The target is the hydroperoxy fatty acid reductase Gpx2.

Target sequence: MPLPTSLTTLDGTPLAPEVIADKVVLFVNVASKCGLTPQYSGLVALDKAYGEKGLVIIGVPCNQFGAQEPGSPEEIKDFTKTKYDVDFTLLEKQDVNGPNRSPLYQFLVGDGEDISWNFGKFLIGRDGQVVARFDPQTKPDDTNLKAAIEKALG

Starting minibinder sequence: QSEERYRRAYRRFLRAARSGEMDDFMNYYFGEDADYDEENEELMFFLLRLYQLYRRLQRRLAQ

Predicted complex (target, then binder):
Amino acid sequence: MPLPTSLTTLDGTPLAPEVIADKVVLFVNVASKCGLTPQYSGLVALDKAYGEKGLVIIGVPCNQFGAQEPGSPEEIKDFTKTKYDVDFTLLEKQDVNGPNRSPLYQFLVGDGEDISWNFGKFLIGRDGQVVARFDPQTKPDDTNLKAAIEKALG
Amino acid sequence: QSEERYRRAYRRFLRAARSGEMDDFMNYYFGEDADYDEENEELMFFLLRLYQLYRRLQRRLAQ
């Protein structure tokens, strides 16, 4: 099954389908008040390094882990832009686990293990299929993560 | 750093698991004020691995 295309941005508008069409996509569930939140800097660096080659990074705010993303859309947008200079897409805040898990995370996780903490990562190939999953411990500059991105880019 | 940091963190983990206070444990080590340097990063990743195993065990016991 291909990646769902009816995604909603943090601002509440539909994500244009061409943003992810024929792209390698890295989805990361994120939070503003986490000890792992500095991973945003590495994600911005990945965006800069691979964006022109076809990588799209999409952050997915989620408050399910330690209540570490309590902010409104405006607060989240302001924080990420001001502190980390995030320019890549953020989606609307959503559940990634449990009975109200979003359609996106129903697709990403499938029958696999639920999300363990903030900054879990899913890599999607150009054909819209999940090609790799990384635990929160895998930093954006990790050699295996970058190798998986490069392989998916072709 | 020292083996004592890991031992203290592990004891806190075990206490939290037994007392049902795992959310407090995670907020203490993974909250906004957590130090994200090389030594604390290794400790954080060790604790996150323990937490992941704890979650798996809790799911099996709930089934």

All structures and effects described here come from comparing computed models, and none has been measured.

The first variant, Asn27Ala/Ala34Asn/Gln52Met/Arg59His, is a poorer predicted binder than the starting design, which remains the incumbent. In the original binder, Asn27 hydrogen-bonds to the target's Gln68, Gln52 to its Ser116 and Gln137, and Arg59 forms a salt bridge with its Glu113, while Ala34 only grazes the target. The replacements are ill suited to these polar contacts, but the variant has no reliable bound model, and no single change can be blamed.

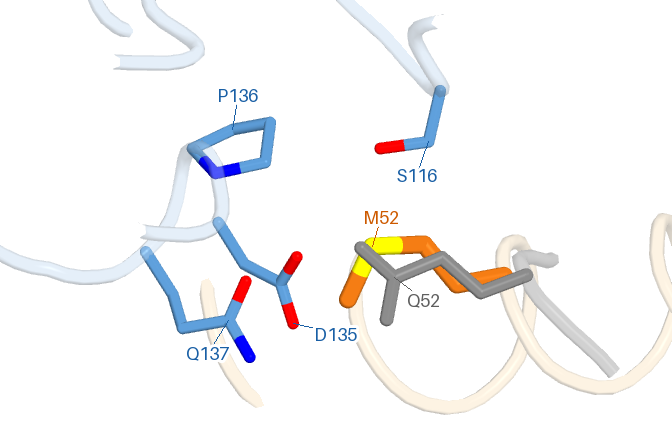
Gln52Met is shown near Ser116, Asp135, Pro136 and Gln137, with the old side chain gray, the new one orange and the target's residues blue. Only one of the repeated predictions is pictured each time, with dashes for its possible hydrogen bonds; the text goes by what most predictions agree on, which may be fewer bonds.

Tyr51Lys, in the binder's third helix, is predicted to diminish binding and is dropped. The tyrosine rests against the target's Trp117. Lysine cannot be placed with confidence, but a flexible, charged chain is plausibly a poorer partner for tryptophan than an aromatic ring.

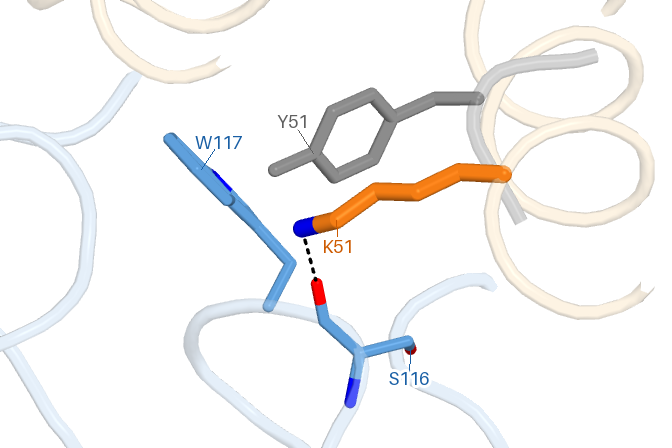
Tyr51Lys is shown with the target's Ser116 and Trp117.

Gly31Pro is predicted to boost binding greatly and becomes the incumbent. This residue sits in the loop after the binder's second helix, and both versions make a backbone hydrogen bond with the target's Gly35. The binder's Phe30 gains packing on target Leu36, though its Glu32 loses a backbone bond to Lys33 and its Leu48 leaves Pro136. Proline restricts the backbone, so it may hold the loop in a shape that fits the target.

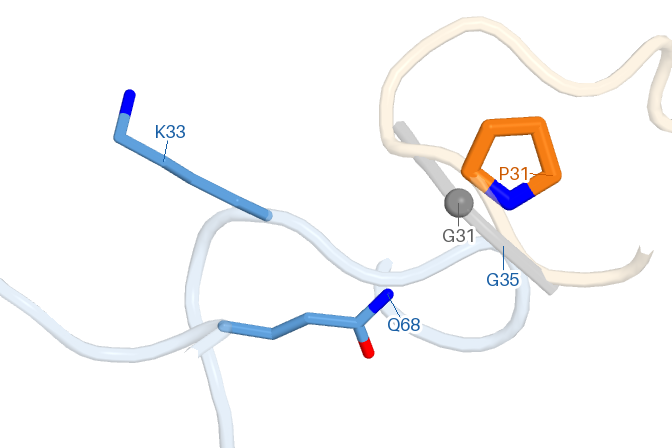
Gly31Pro is shown with the target's Lys33, Gly35 and Gln68.

Asn27Leu, in the second helix, makes a much poorer predicted binder and is discarded. Asparagine lies against the target's Gly66 and hydrogen-bonds to its Gln68. Leucine is similar in size but has no polar group, which suggests that the amide matters, although the variant yields no trustworthy pose to confirm it.

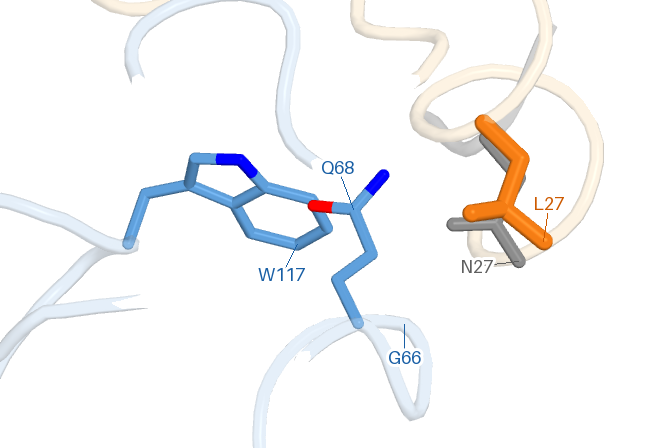
Asn27Leu is shown with the target's Gly66, Gln68 and Trp117.

With Leu48Phe, predicted binding falls sharply, so leucine stays. From the third helix, it nestles against the target's Trp117 and Gln137. Phenylalanine is also hydrophobic, but its larger, rigid ring may not fit the same space. The model is too uncertain to show where it would go.

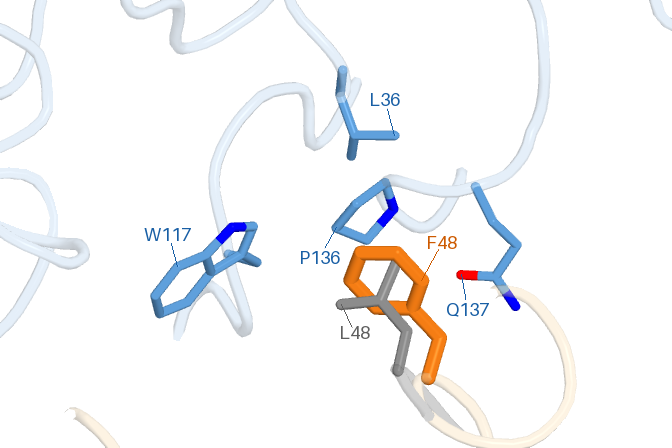
Leu48Phe is shown with the target's Leu36, Trp117, Pro136 and Gln137.

Phe30Met is predicted to diminish binding greatly, leaving the incumbent in place. In the binder's loop, methionine keeps the backbone bonds to the target's Gly35 and Gln68 and still meets Trp117, but gives up Leu36. The binder's Met44 also loses Leu36, and its Asn27 no longer bonds to Gln68. The rigid ring may brace this region better than a flexible chain does.

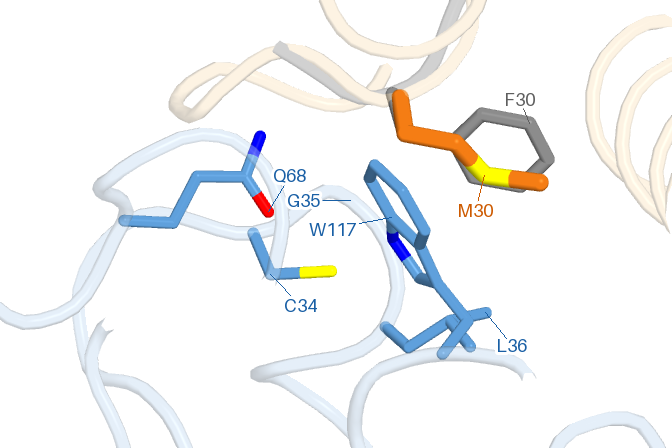
Phe30Met is shown with the target's Gly35, Leu36, Gln68 and Trp117.

Asp23Glu/Asp24Glu/Glu32Gly/Tyr36Asp is a better predicted binder, and all four changes are carried forward. On the second helix, Glu23 reaches the target's Gly66, while position 24 has no lasting contact before or after. In the loop, Gly32 trades glutamate's packing and salt bridge with target Lys33 for a backbone hydrogen bond, and Asp36 gives up tyrosine's packing on Pro38. The binder's Leu48 regains Pro136, and its Arg55 now lies against Ser116. This variant alone cannot show which change helps.

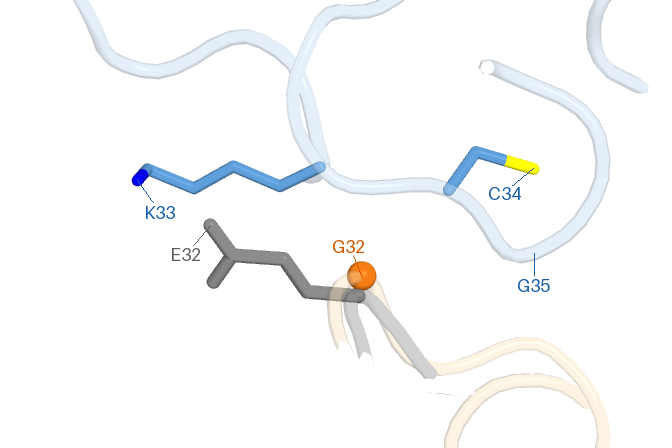
Glu32Gly is shown with the target's Lys33, Cys34 and Gly35.

Phe45Leu, in the third helix, is a far poorer predicted binder and is set aside. Phenylalanine spans the target's Gln137 and Lys139, whereas leucine reaches only Gln137. The binder's Glu41, Leu48 and Gln52 also lose packing on Lys139, Trp117 and Ser116, respectively, though Gln52 picks up Asp135. The ring may help seat the whole helix by covering the long side chains of Gln137 and Lys139.

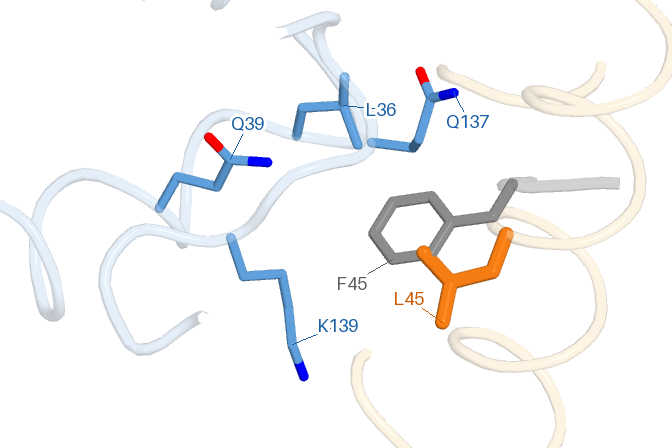
Phe45Leu is shown with the target's Leu36, Gln39, Gln137 and Lys139.

Glu23Asp, which reverses one of the earlier four changes, is predicted to diminish binding, so glutamate is kept. Aspartate has the same charge but is one methylene shorter, and contact with the target's Gly66 disappears. Reach therefore seems to matter here, and Glu23 probably supplied part of the earlier gain.

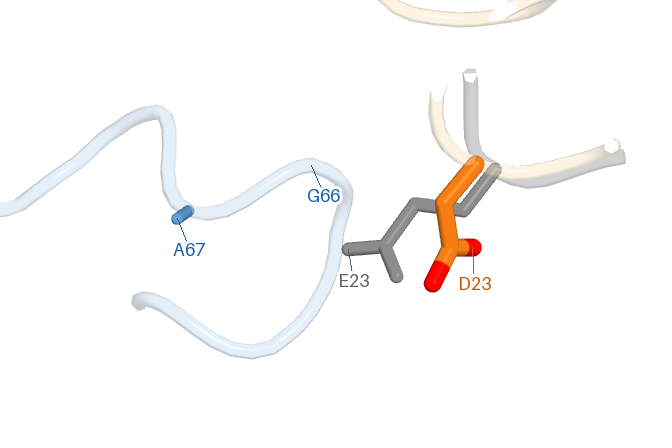
Glu23Asp is shown with the target's Gly66 and Ala67.

For Glu23Tyr/Pro31Gln/Phe45Ile/Gln52Gly, the models predict much weaker binding, and the incumbent stands. The variant replaces the binder's contact with target Gly66, its loop proline, its ring over Gln137 and Lys139, and its amide bonded to Ser116 and Gln137. No dependable pose emerges, so the loss cannot be divided among them.

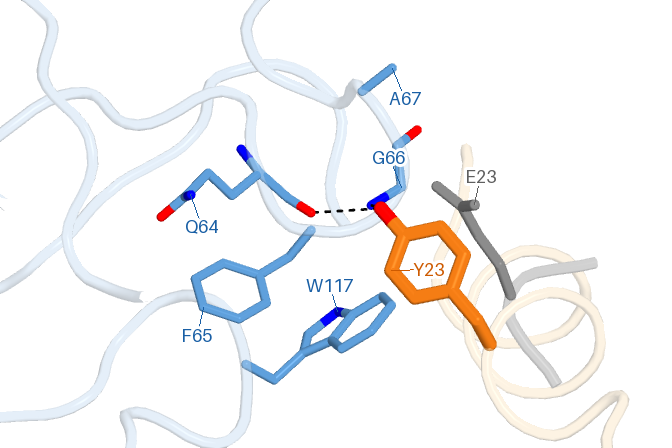
Glu23Tyr is shown with the target's Phe65, Gly66, Ala67 and Trp117.

Asn27Tyr/Phe45Thr/Arg55Phe/Arg56Ala is also a far poorer predicted binder and goes no further. In the incumbent, Asn27 hydrogen-bonds to the target's Gly66 backbone and Gln68, Phe45 covers Gln137 and Lys139, and Arg55 and Arg56 pair with Asp114 and Glu113. Losing the amide, the ring or the charges could each contribute, but the variant's placement is too uncertain to say.

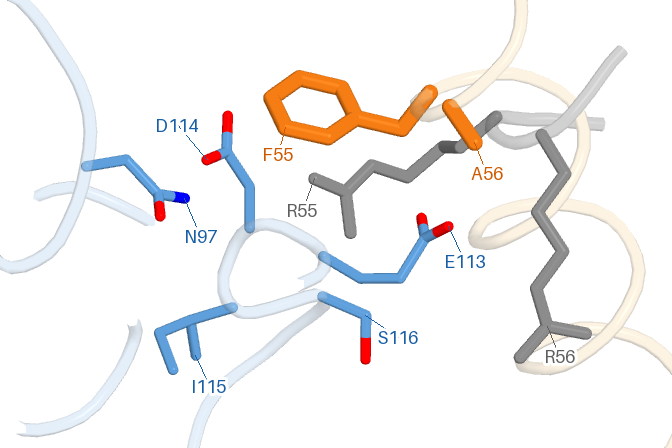
Arg55Phe and Arg56Ala are shown with the target's Glu113, Asp114, Ile115 and Ser116.

Pro31Trp is predicted to diminish binding, and proline is retained. Tryptophan finds new packing on the target's Lys33 and Gln68, but the backbone bond to Gly35 goes. The binder's Glu23 leaves Gly66, and its Asn27 loses its hydrogen bonds to Gly66 and Gln68. The added surface apparently does not make up for disturbing the loop and the adjoining helix.

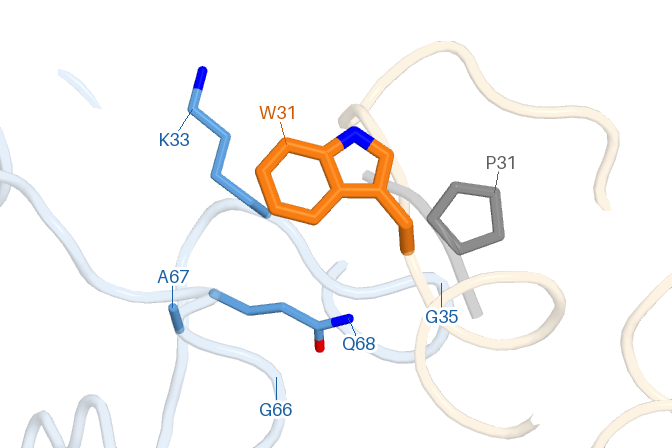
Pro31Trp is shown with the target's Lys33, Gly35, Gly66 and Gln68.

Glu23Ser/Phe30Met/Pro31Arg/Gln52Glu gives a much poorer predicted binder and is not adopted. Ser23 falls short of the target's Gly66, and Arg31 only brushes the loop around Gly35, without proline's backbone bond. Met30 keeps phenylalanine's contacts. Glu52 preserves the hydrogen bonds to Ser116 and Gln137 but brings a negative charge near the target's Asp135, where repulsion is likely. The binder's Asn27, Glu41 and Arg59 lose contacts too, so several causes are possible.

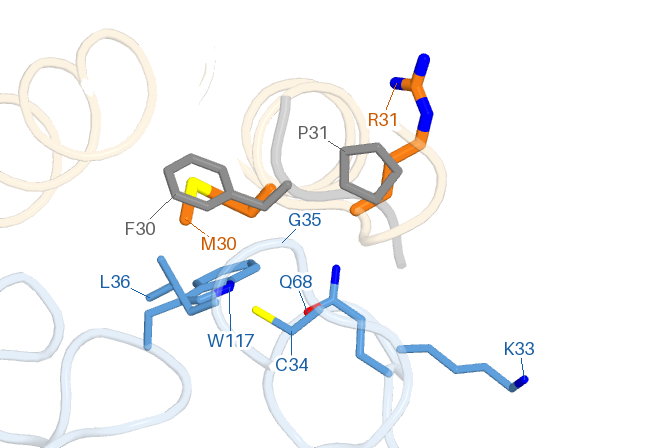
Phe30Met and Pro31Arg are shown with the target's Lys33, Gly35, Leu36, Gln68 and Trp117.

Arg55Gln, in the third helix, is predicted to boost binding and becomes the incumbent. Glutamine still lies against the target's Ser116 and hydrogen-bonds to its backbone. It gives up arginine's bond to the Ile115 backbone and salt bridge with Asp114, and the binder's Arg59 loses Asp114 as well. These contacts do not explain the gain, though a neutral residue might ease repulsion among the binder's neighboring arginines.

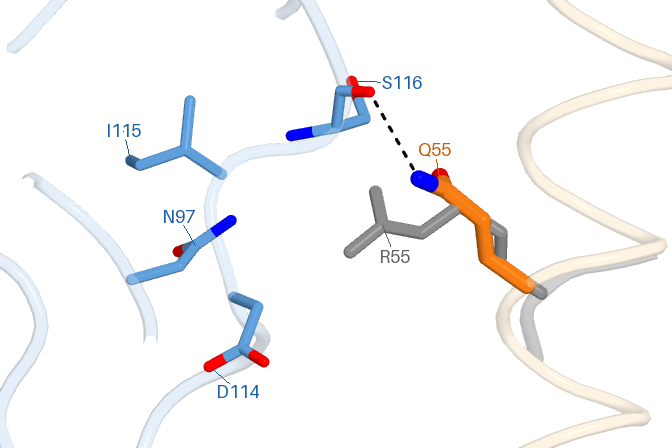
Arg55Gln is shown with the target's Asp114, Ile115 and Ser116.

Predicted binding drops steeply with Asn27Leu/Gly32Met/Asp36Tyr/Phe45Tyr, so none of these changes is kept. Leu27 lacks asparagine's hydrogen bonds, and Met32 swaps the backbone bond to target Lys33 for packing on Lys33 and Gln68. Tyr36 leaves Pro38, which Asp36 touches in the incumbent's model. Tyr45 keeps phenylalanine's partners and adds Leu36 and a hydrogen bond to Gln39. However, the binder's Phe30 loses Gly35 and Leu36, and its Glu23 loses Gly66. Gains along the third helix seem outweighed by losses around the loop, and Tyr45 cannot be judged separately.

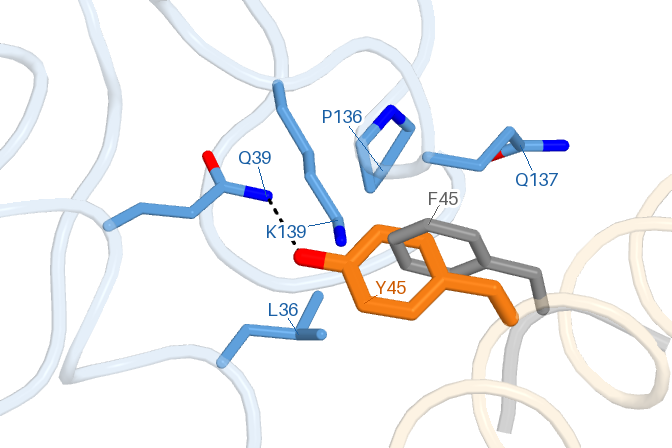
Phe45Tyr is shown with the target's Leu36, Gln39, Gln137 and Lys139.

Phe30Met, tried on the current incumbent, is a poorer predicted binder, though by less than before, and phenylalanine stays. This time methionine retains the same contacts, including target Leu36, while the binder's Phe45 gains Leu36 and its Tyr51 gains Trp117. The contacts do not account for the decline. A difference in rigidity or closeness of fit would be consistent with both results.

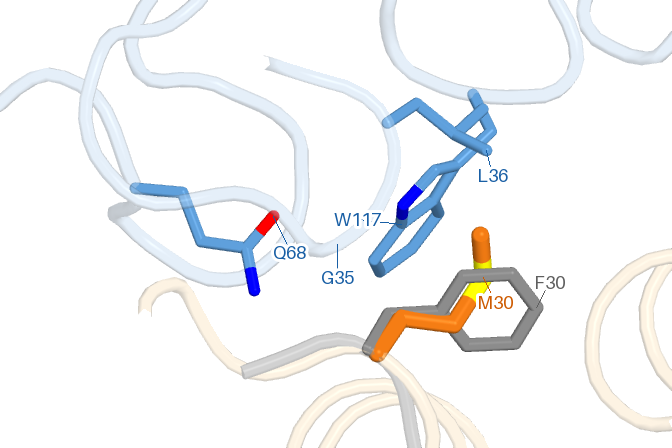
Phe30Met is shown with the target's Gly35, Leu36, Gln68 and Trp117.

The best design carries Asp23Glu/Asp24Glu/Gly31Pro/Glu32Gly/Tyr36Asp/Arg55Gln. It is a far better predicted binder than the start, and its interface is modelled with confidence.

Final sequence: QSEERYRRAYRRFLRAARSGEMEEFMNYYFPGDADDDEENEELMFFLLRLYQLYQRLQRRLAQ

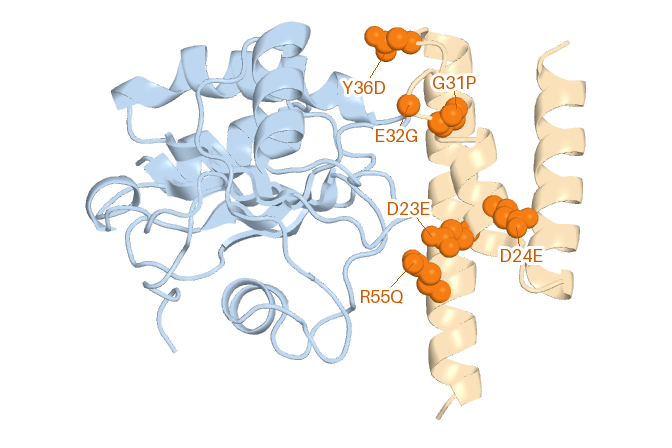
The final complex is shown with the target pale blue, the binder pale orange and the side chains that differ from the start as orange spheres.

Against this target, the predictions favor a binder loop that pairs backbone to backbone with the target's Lys33 and Gly35, using Phe30, Pro31 and Gly32, although the glycine was never tested alone. They favor hydrophobic cover for the target's Trp117 from Met26, Phe30 and Leu48, with tyrosine preferred to lysine at nearby position 51, and an aromatic ring at 45 over the target's Gln137 and Lys139.

Around this core, the predictions favor a glutamate at binder position 23 that reaches the target's Gly66, an asparagine at 27 for Gly66 and Gln68, and a neutral glutamine at 55 beside Ser116. The binder's Gln52 bonds to Ser116 and Gln137, its Glu41 pairs with Lys139, and its Arg56 and Arg59 pair with Glu113, though none of these four was changed alone. The changes to avoid, by these predictions, are methionine at 30, tryptophan at 31, leucine at 27 or 45, phenylalanine at 48, a shorter side chain at 23 and, more tentatively, a negative charge facing the target's Asp135.